# Side-chain substitutions in a minibinder for a TraB family protein

The starting design is a 74-residue, three-helix minibinder set against a TraB family protein from Thermoplasmata. Its first two helices and their connecting loop form most of the interface. All structures and outcomes here are computed predictions, and none comes from an experiment.

Target: MGKKKEKTIVVKTCTICLIGVIHGLEREGEKVKYAFKRMKPDCIAVGIPKEDIAILKKYNEGEIEFETTPYQDYFFECLSSYGKVSIPPKDLLTAYTLSVKEGIPFEPIDLDDEEYATVFTENVSLLSILKSSRRMKKLAKKKFFAQGAEEFVEEWEKWVSPKSFYSVENAREEKMASRLFFLANKHKRILAIIPYQRFDGVLQKITQLKKA

Starting binder: LDSKKYPHLFYIAFLRGGLFTFPSLLKFFKLVVGNFARDQAAADPDDEDYDPNQDVLDQRIQEVEDYEKEVESR

In silico complex, binder last:
């Protein structure tokens, strides 16, 4: 049961409902539906790169098969201990379908692939990648102590994304906060769907933007 | 598909997360490796003795080329 990672804020005259979701847990689709019904947004903002929009659209049209990485496959296998998993993530599909049905914008707010690649290569060395990917060989032996999905994804992130990669995640959070601040000029009610692990950082950064 | 084939590229794609098809994953790999290649060339005009990063970069370039051939065969 997702909780604590939901916050409603006001930016200028726009109400923004931020929810943190664990992509892949099927029940997160119901969290999206519930938030949508409650606040009736005129914009859905999603913490994904713009490149993912075309893939969601084609999947919704029945035209596409997804490619997952072995690391994603293992992540979803582990996540399935905490609830039913569906690929592509039910939360994203639900949000996209609602946006089409209600005729409202579906706005990507994460770094796009060009921005991500720039931030990544400016802050992460090739040697750091080599070291981190070798650590991933031990992933099948890693014992996770989490008792719920929320604790699991936090433990997982610490294992797979060492502290030295935080500058990339920080840039993602800055981009999402900045995009929401901009979108608040154009909309009255935004439902913002943020990756669970990025929720606190996005909330902190958009709150800082309000004060400036 | 198999992490042993392209372990470093798939690790980077995993960190980015999100949704991929074969062509979109290839495009992402080319973008990241291309940025490393550009940054390596710009950062190393004065290092004339040895560059251990170049060997690692060359392997990443080869992995992208191998993956491109795999995508084209599908």
């Amino acid at each position: 049961m997702g909780k604590k990672k939901e916050k409603t804020i006001v930016v200028k005259t726009c109400t923004i409902c931020l929810i943190g979701v664990i992509h892949g847990l099927e029940r997160e689709g119901e969290k999206v539906k519930y938030a949508f019904k409650r606040m009736k947004p005129d914009c859905i903002a999603v913490g994904i790169p713009k490149e993912d929009i075309a893939i969601l659209k084609k999947y919704n049209e029945g035209e596409i098969e997804f490619e997952t990485t072995p690391y994603q496959d293992y992540f979803f296998e582990c996540l399935s201990s905490y609830g039913k998993v569906s690929i592509p993530p039910k939360d994203l599909l639900t949000a996209y379908t609602l946006s089409v049905k209600e005729g409202i914008p579906f706005e990507p707010i994460d770094l796009d692939d060009e921005e991500y690649a720039t931030v990544f290569t400016e802050n992460v060395s090739l040697l750091s990648i080599l070291k981190s990917s070798r650590r991933m060989k031990k992933l099948a032996k890693k014992k996770f102590f989490a008792q719920g999905a929320e604790e699991f994804v936090e433990e997982w992130e610490k294992w797979v994304s060492p502290k030295s990669f935080y500058s990339v995640e920080n840039a993602r959070e800055e981009k999402m906060a900045s995009r929401l601040f901009f979108l608040a000029n154009k909309h009255k009610r935004i439902l913002a769907i943020i990756p669970y692990q990025r929720f606190d950082g996005v909330l902190q950064k958009i709150t800082q933007l309000k004060k400036a | 598909l198999d992490s042993k084939k392209y372990p470093h590229l798939f690790y980077i794609a995993f960190l980015r997360g999100g949704l991929f098809t074969f062509p979109s994953l290839l495009k992402f790999f080319k973008l990241v490796v291309g940025n490393f290649a550009r940054d390596q060339a710009a950062a190393d005009p004065d290092d004339e003795d040895y560059d251990p990063n170049q060997d690692v970069l060359d392997q990443r370039i080869q992995e992208v080329e191998d993956y491109e051939k795999e995508v084209e065969s599908r």

Each variant is made from, and compared with, the current lead, initially this starting binder.

## Variant 1

Q: What happens with lysine in place of Leu19, in the binder's connecting loop?

A: It comes out far behind in the prediction. Leu19 rests against target Asp52, Ile55, Leu56 and Phe66, whereas lysine yields no reliable binding arrangement. Burying a charge in this largely nonpolar patch is probably costly.

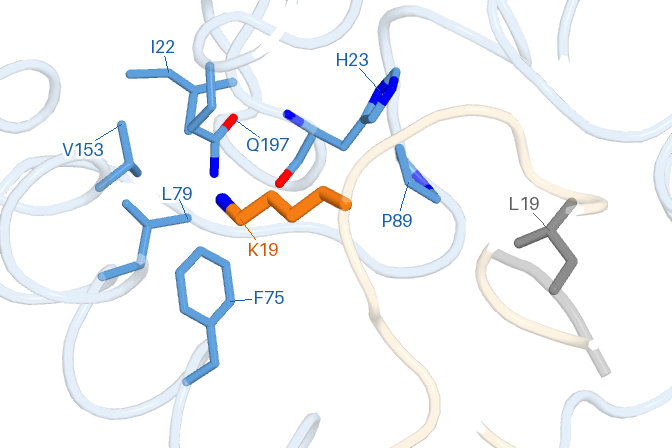
Lysine (orange) in place of Leu19 (gray), overlaid on the earlier pose, with target residues including Phe75, Leu79 and Pro89 in blue. Only one of the repeated predictions is pictured each time, with dashes for its possible hydrogen bonds; the text counts only contacts that most of the models share.

## Variant 2

Q: How does arginine in place of Leu19 fare?

A: It underperforms severely in silico. The binder again cannot be placed with confidence, suggesting that nearby target Asp52 does not compensate for putting a positive charge here.

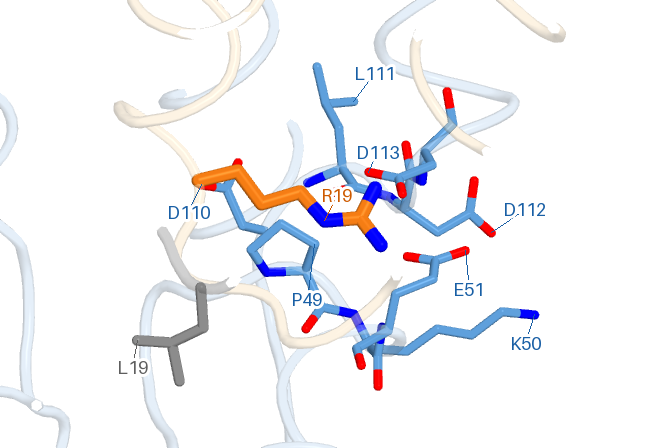
Arginine in place of Leu19, overlaid on the earlier pose, with target Pro49, Glu51 and Asp113.

## Variant 3

Q: What about proline in place of Leu19?

A: This is expected to reduce affinity. Proline retains only target Phe66 and, lacking an amide hydrogen, cannot donate a backbone hydrogen bond. The bond to target Asp52 disappears, as does binder Arg16's salt bridge to that residue.

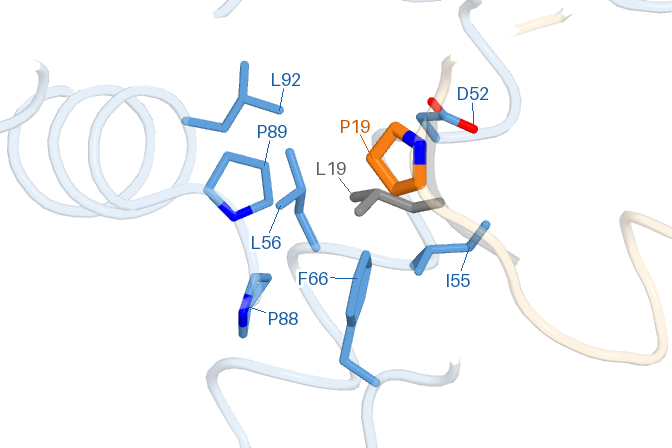
Proline in place of Leu19, with target Asp52, Ile55 and Phe66.

## Variant 4

Q: In helix 1, what follows from leucine in place of Pro7 and methionine in place of Arg16?

A: The pair falls far behind in the prediction, with no dependable pose. Pro7 only grazes target Tyr71, while Arg16 forms salt bridges with target Asp52 and Asp113. Losing arginine is the likelier cause, though this variant cannot separate the two.

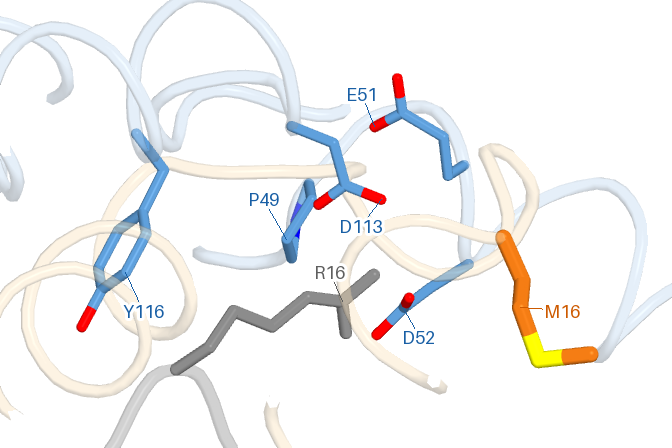
Methionine in place of Arg16, overlaid on the earlier pose, with target Asp52, Asp113 and Tyr116.

## Variant 5

Q: What does methionine in place of Arg16 do alone?

A: It is expected to reduce affinity sharply, and by itself leaves the pose uncertain. Methionine might mimic arginine's packing against target Pro49 and Tyr116, but cannot pair with the aspartates, so the charge appears central.

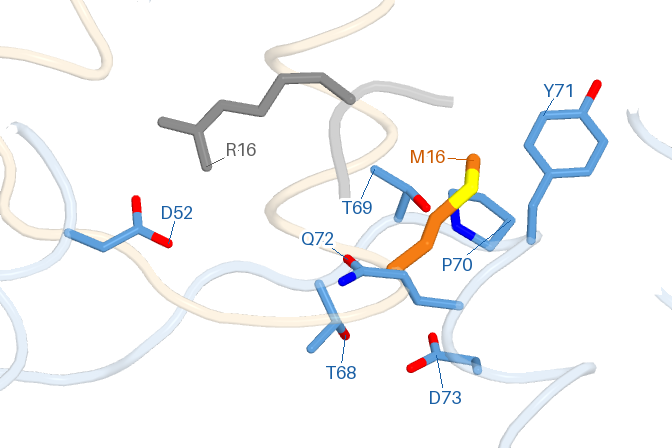
Methionine in place of Arg16, overlaid on the earlier pose, with target Asp52, Tyr71 and Gln72.

## Variant 6

Q: How does valine in place of Ala13, in helix 1, compare?

A: It underperforms in silico. Valine packs against target Thr69, which alanine hardly reaches, but binder Tyr11 trades target Phe165 for Ile129. The contacts offer no clear explanation, although valine's branched side chain generally suits helices less well.

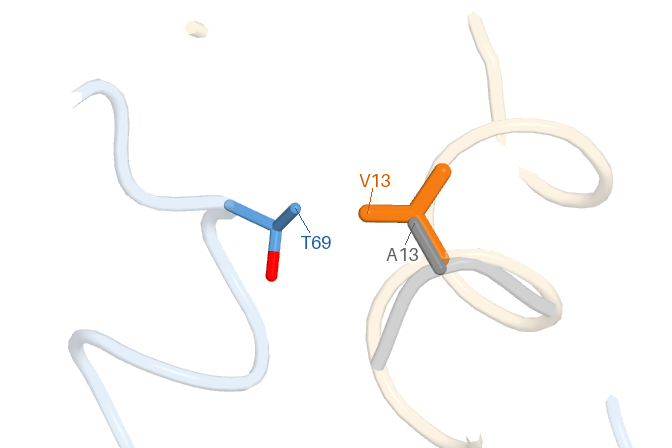
Valine in place of Ala13, with target Thr69.

## Variant 7

Q: What is the effect of proline in place of Leu31, in helix 2?

A: The prediction puts it far behind. Leu31 lies against target Asp113 and Glu114, and with proline no trustworthy pose emerges. Proline probably distorts the helix by interrupting its backbone hydrogen bonding.

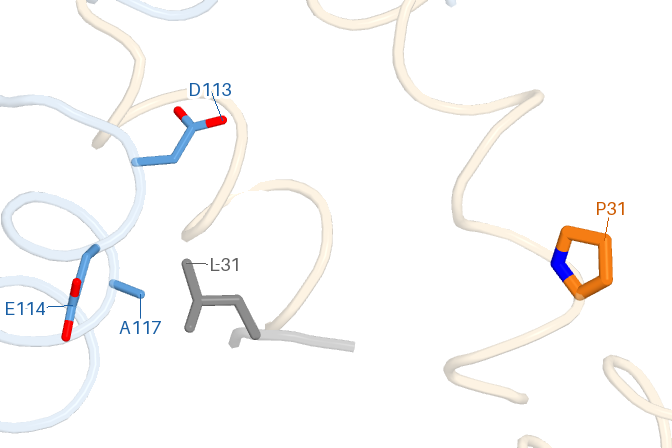
Proline in place of Leu31, overlaid on the earlier pose, with target Asp113, Glu114 and Ala117.

## Variant 8

Q: Further along helix 2, how does tyrosine in place of Phe36 fare?

A: It comes out ahead in the prediction and becomes the current lead. The ring stays against target Thr121, Leu126 and Ile129, losing Phe120 but gaining Val124. A new hydrogen bond to that valine's backbone, available through tyrosine's hydroxyl, plausibly explains the gain.

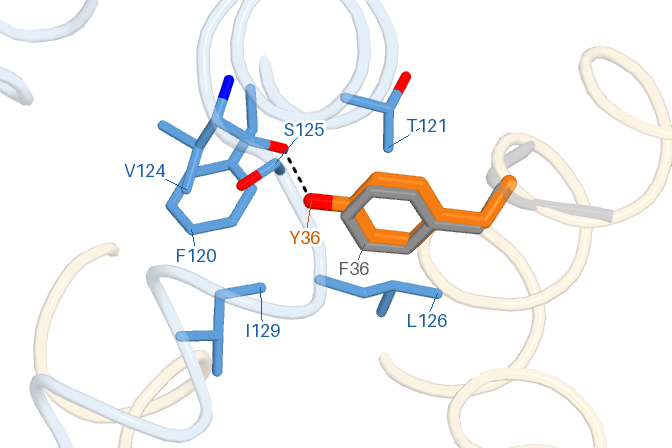
Tyrosine in place of Phe36, with target Thr121, Val124, Leu126 and Ile129.

## Variant 9

Q: What happens with threonine in place of Tyr36?

A: Predicted affinity drops. Threonine touches only target Leu126 and loses the bond to target Val124. Its hydroxyl apparently cannot help without the ring's reach and packing surface.

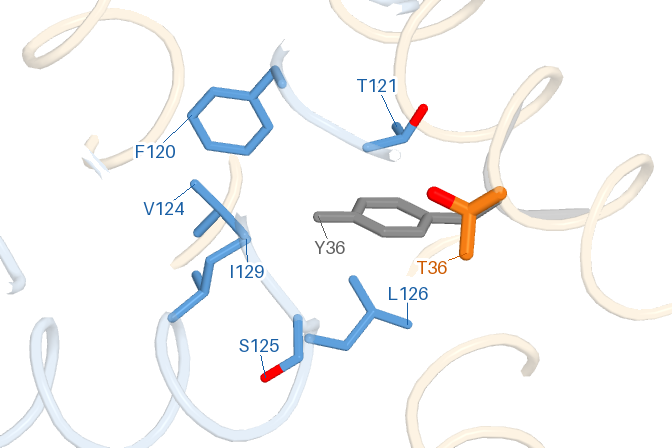
Threonine in place of Tyr36, with target Val124, Leu126 and Ile129.

## Variant 10

Q: What does alanine in place of Val32 do in helix 2?

A: It underperforms the current lead in silico. Valine sits against target Ala117, which alanine merely brushes. Backbone hydrogen bonds from binder Arg16 and Gly18 to target Tyr116 and Gln72 also vanish, so valine may help seat neighboring segments.

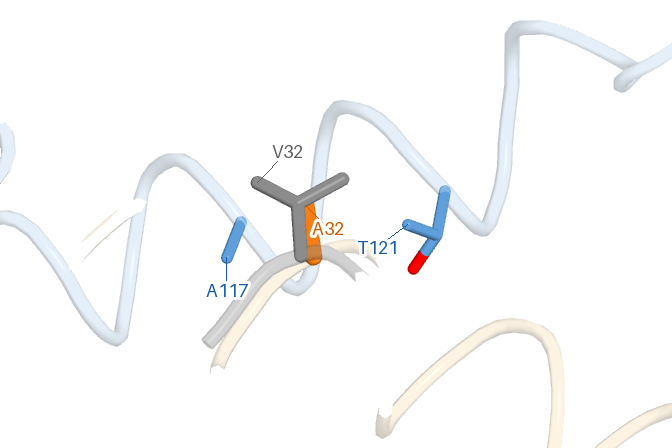
Alanine in place of Val32, with target Ala117 and Thr121.

## Variant 11

Q: How do serine in place of Tyr11, in helix 1, and leucine in place of Tyr36 fare together?

A: They finish far behind in the prediction, without a credible pose. Tyr11 contacts target Tyr71, Ser132, Ser133, Met136 and Phe165, and hydrogen-bonds to the backbone of target Val160. Each substitution removes a ring that positions a hydroxyl, and neither can be blamed alone.

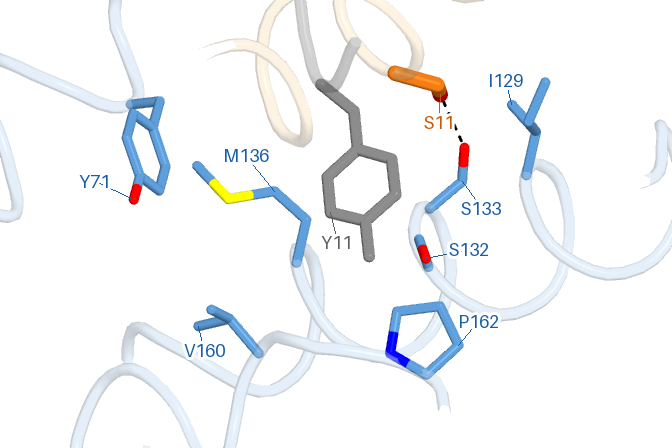
Serine in place of Tyr11, with target Ser132, Met136 and Val160.

## Variant 12

Q: Back in the loop, what about phenylalanine in place of Leu19?

A: It is about level in the prediction, so leucine stays. Phenylalanine keeps the backbone bond to target Asp52 and packing against target Ile55 and Phe66, exchanging Leu56 for Pro89 and Leu92. The patch seems to accept either large nonpolar side chain.

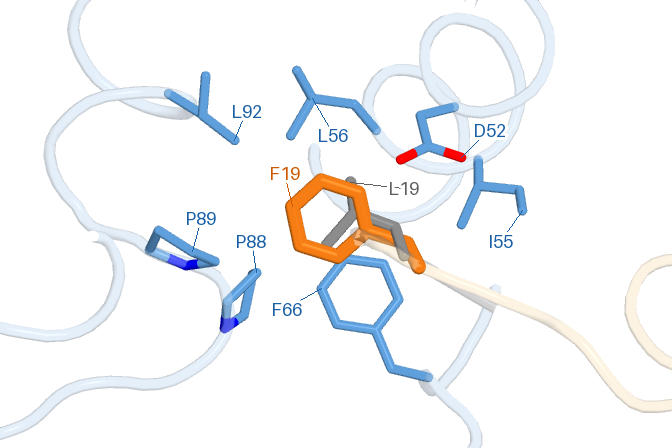
Phenylalanine in place of Leu19, with target Ile55, Phe66, Pro89 and Leu92.

## Variant 13

Q: What follows from alanine in place of both Phe10, in helix 1, and Phe22, in helix 2?

A: The pair outperforms by a wide margin in silico and becomes the current lead. Ala10 keeps target Tyr71 but releases Thr69 and Pro70, while Ala22 still meets target Glu67. Binder Leu1 gains backbone hydrogen bonds to target Glu67 and Thr68, although some helix 1 contacts are lost. Less bulk may let the binder's N-terminus settle against this target loop, but neither substitution is tested alone.

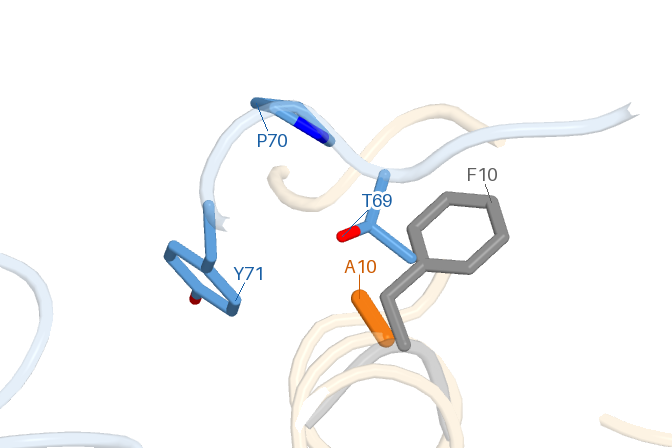
Alanine in place of Phe10, with target Thr69, Pro70 and Tyr71.

## Variant 14

Q: How does glutamine in place of Asp39, in helix 2, compare?

A: Expected affinity is essentially unchanged, and aspartate stays. Glutamine packs against and hydrogen-bonds to target Thr121, which aspartate only skims. These bonds may simply replace ones made with water.

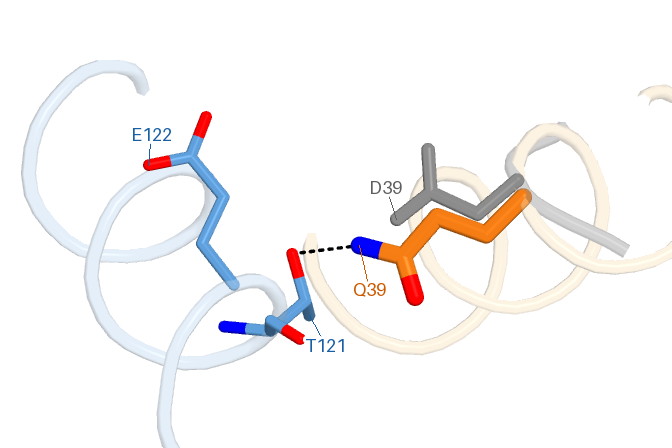
Glutamine in place of Asp39, with target Thr121 and Glu122.

## Variant 15

Q: In helix 3, what is the effect of alanine in place of Pro52?

A: It is expected to enhance affinity and is carried forward. Proline has no lasting target contact, and alanine scarcely reaches target Leu127. Elsewhere, binder His8 regains a hydrogen bond to target Ser133. Direct contact explains little, so a more regular helix may be responsible.

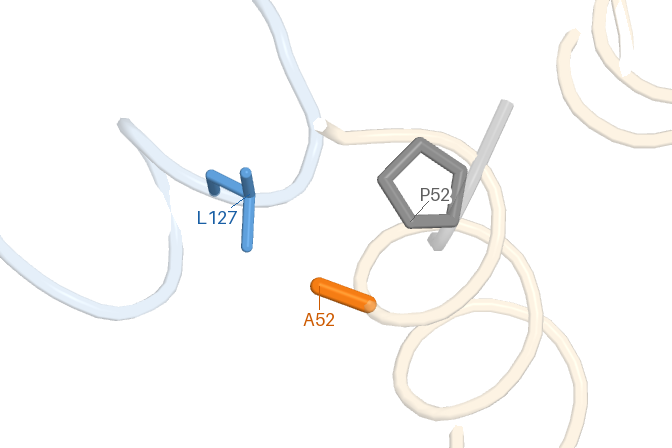
Alanine in place of Pro52, with target Leu127.

## Variant 16

Q: What does methionine in place of Val56 do in the same helix?

A: It roughly ties with the current lead in silico and is not kept. Methionine adds target Leu127 to valine's contact with target Leu126, a gain perhaps offset by the cost of ordering a flexible side chain.

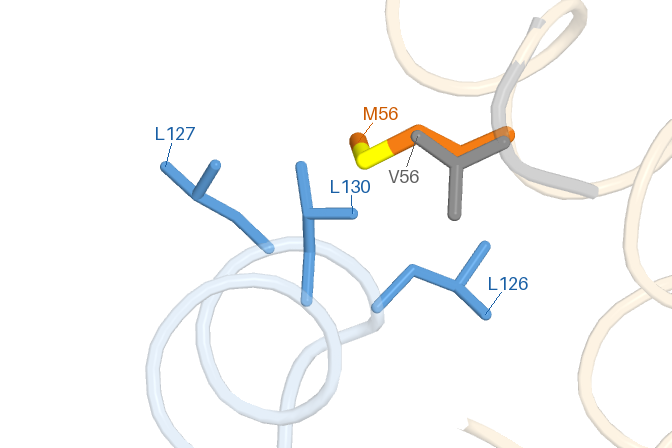
Methionine in place of Val56, with target Leu126, Leu127 and Leu130.

## Variant 17

Q: What happens with asparagine in place of Phe14, in helix 1, plus glutamine in place of Asp39?

A: The combination comes out behind in the prediction. Phe14 nestles among target Tyr71, Gln72, Met136, Trp156 and Val160, of which asparagine keeps only Tyr71. Gln39 again bonds to target Thr121 and is neutral alone in variant 14, so lost aromatic packing is the probable cause.

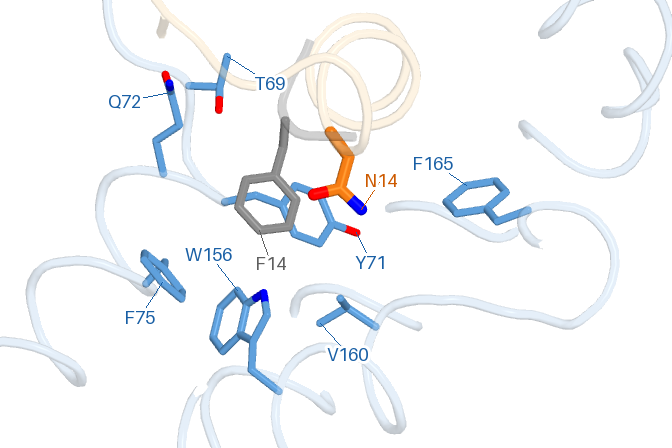
Asparagine in place of Phe14, with target Tyr71, Trp156 and Val160.

## What this target wants

The best design is variant 15, far ahead of the start in the prediction and with a confidently modelled interface. It carries Ala10, Ala22, Tyr36 and Ala52.

Final binder: LDSKKYPHLAYIAFLRGGLFTAPSLLKFFKLVVGNYARDQAAADPDDEDYDANQDVLDQRIQEVEDYEKEVESR

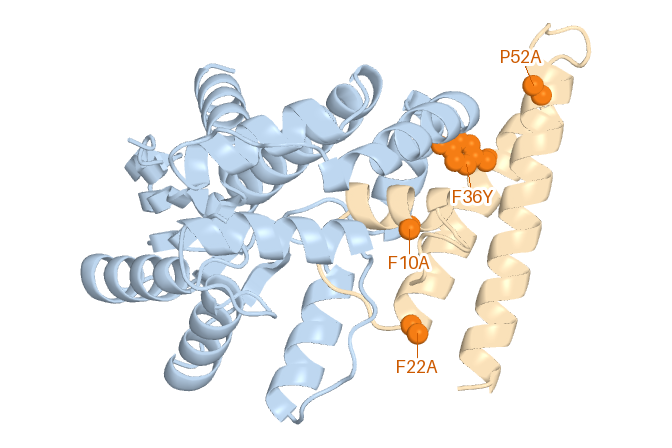
The final complex, with the target pale blue, the binder pale orange and the substituted side chains as orange spheres.

The predictions favor a binder with arginine at 16 to pair with target Asp52 and Asp113, leucine or phenylalanine at 19, and tyrosine at 36 to combine packing with a bond to the target backbone. They also support valine at 32 and, less directly, aromatic rings at 11 and 14. Alanine is preferred at 13, at 52, and jointly at 10 and 22.

They disfavor positive charge at binder position 19, proline at 19 or 31, and smaller side chains at 32 or 36. Extra contacts at 39 or 56 bring no clear predicted benefit.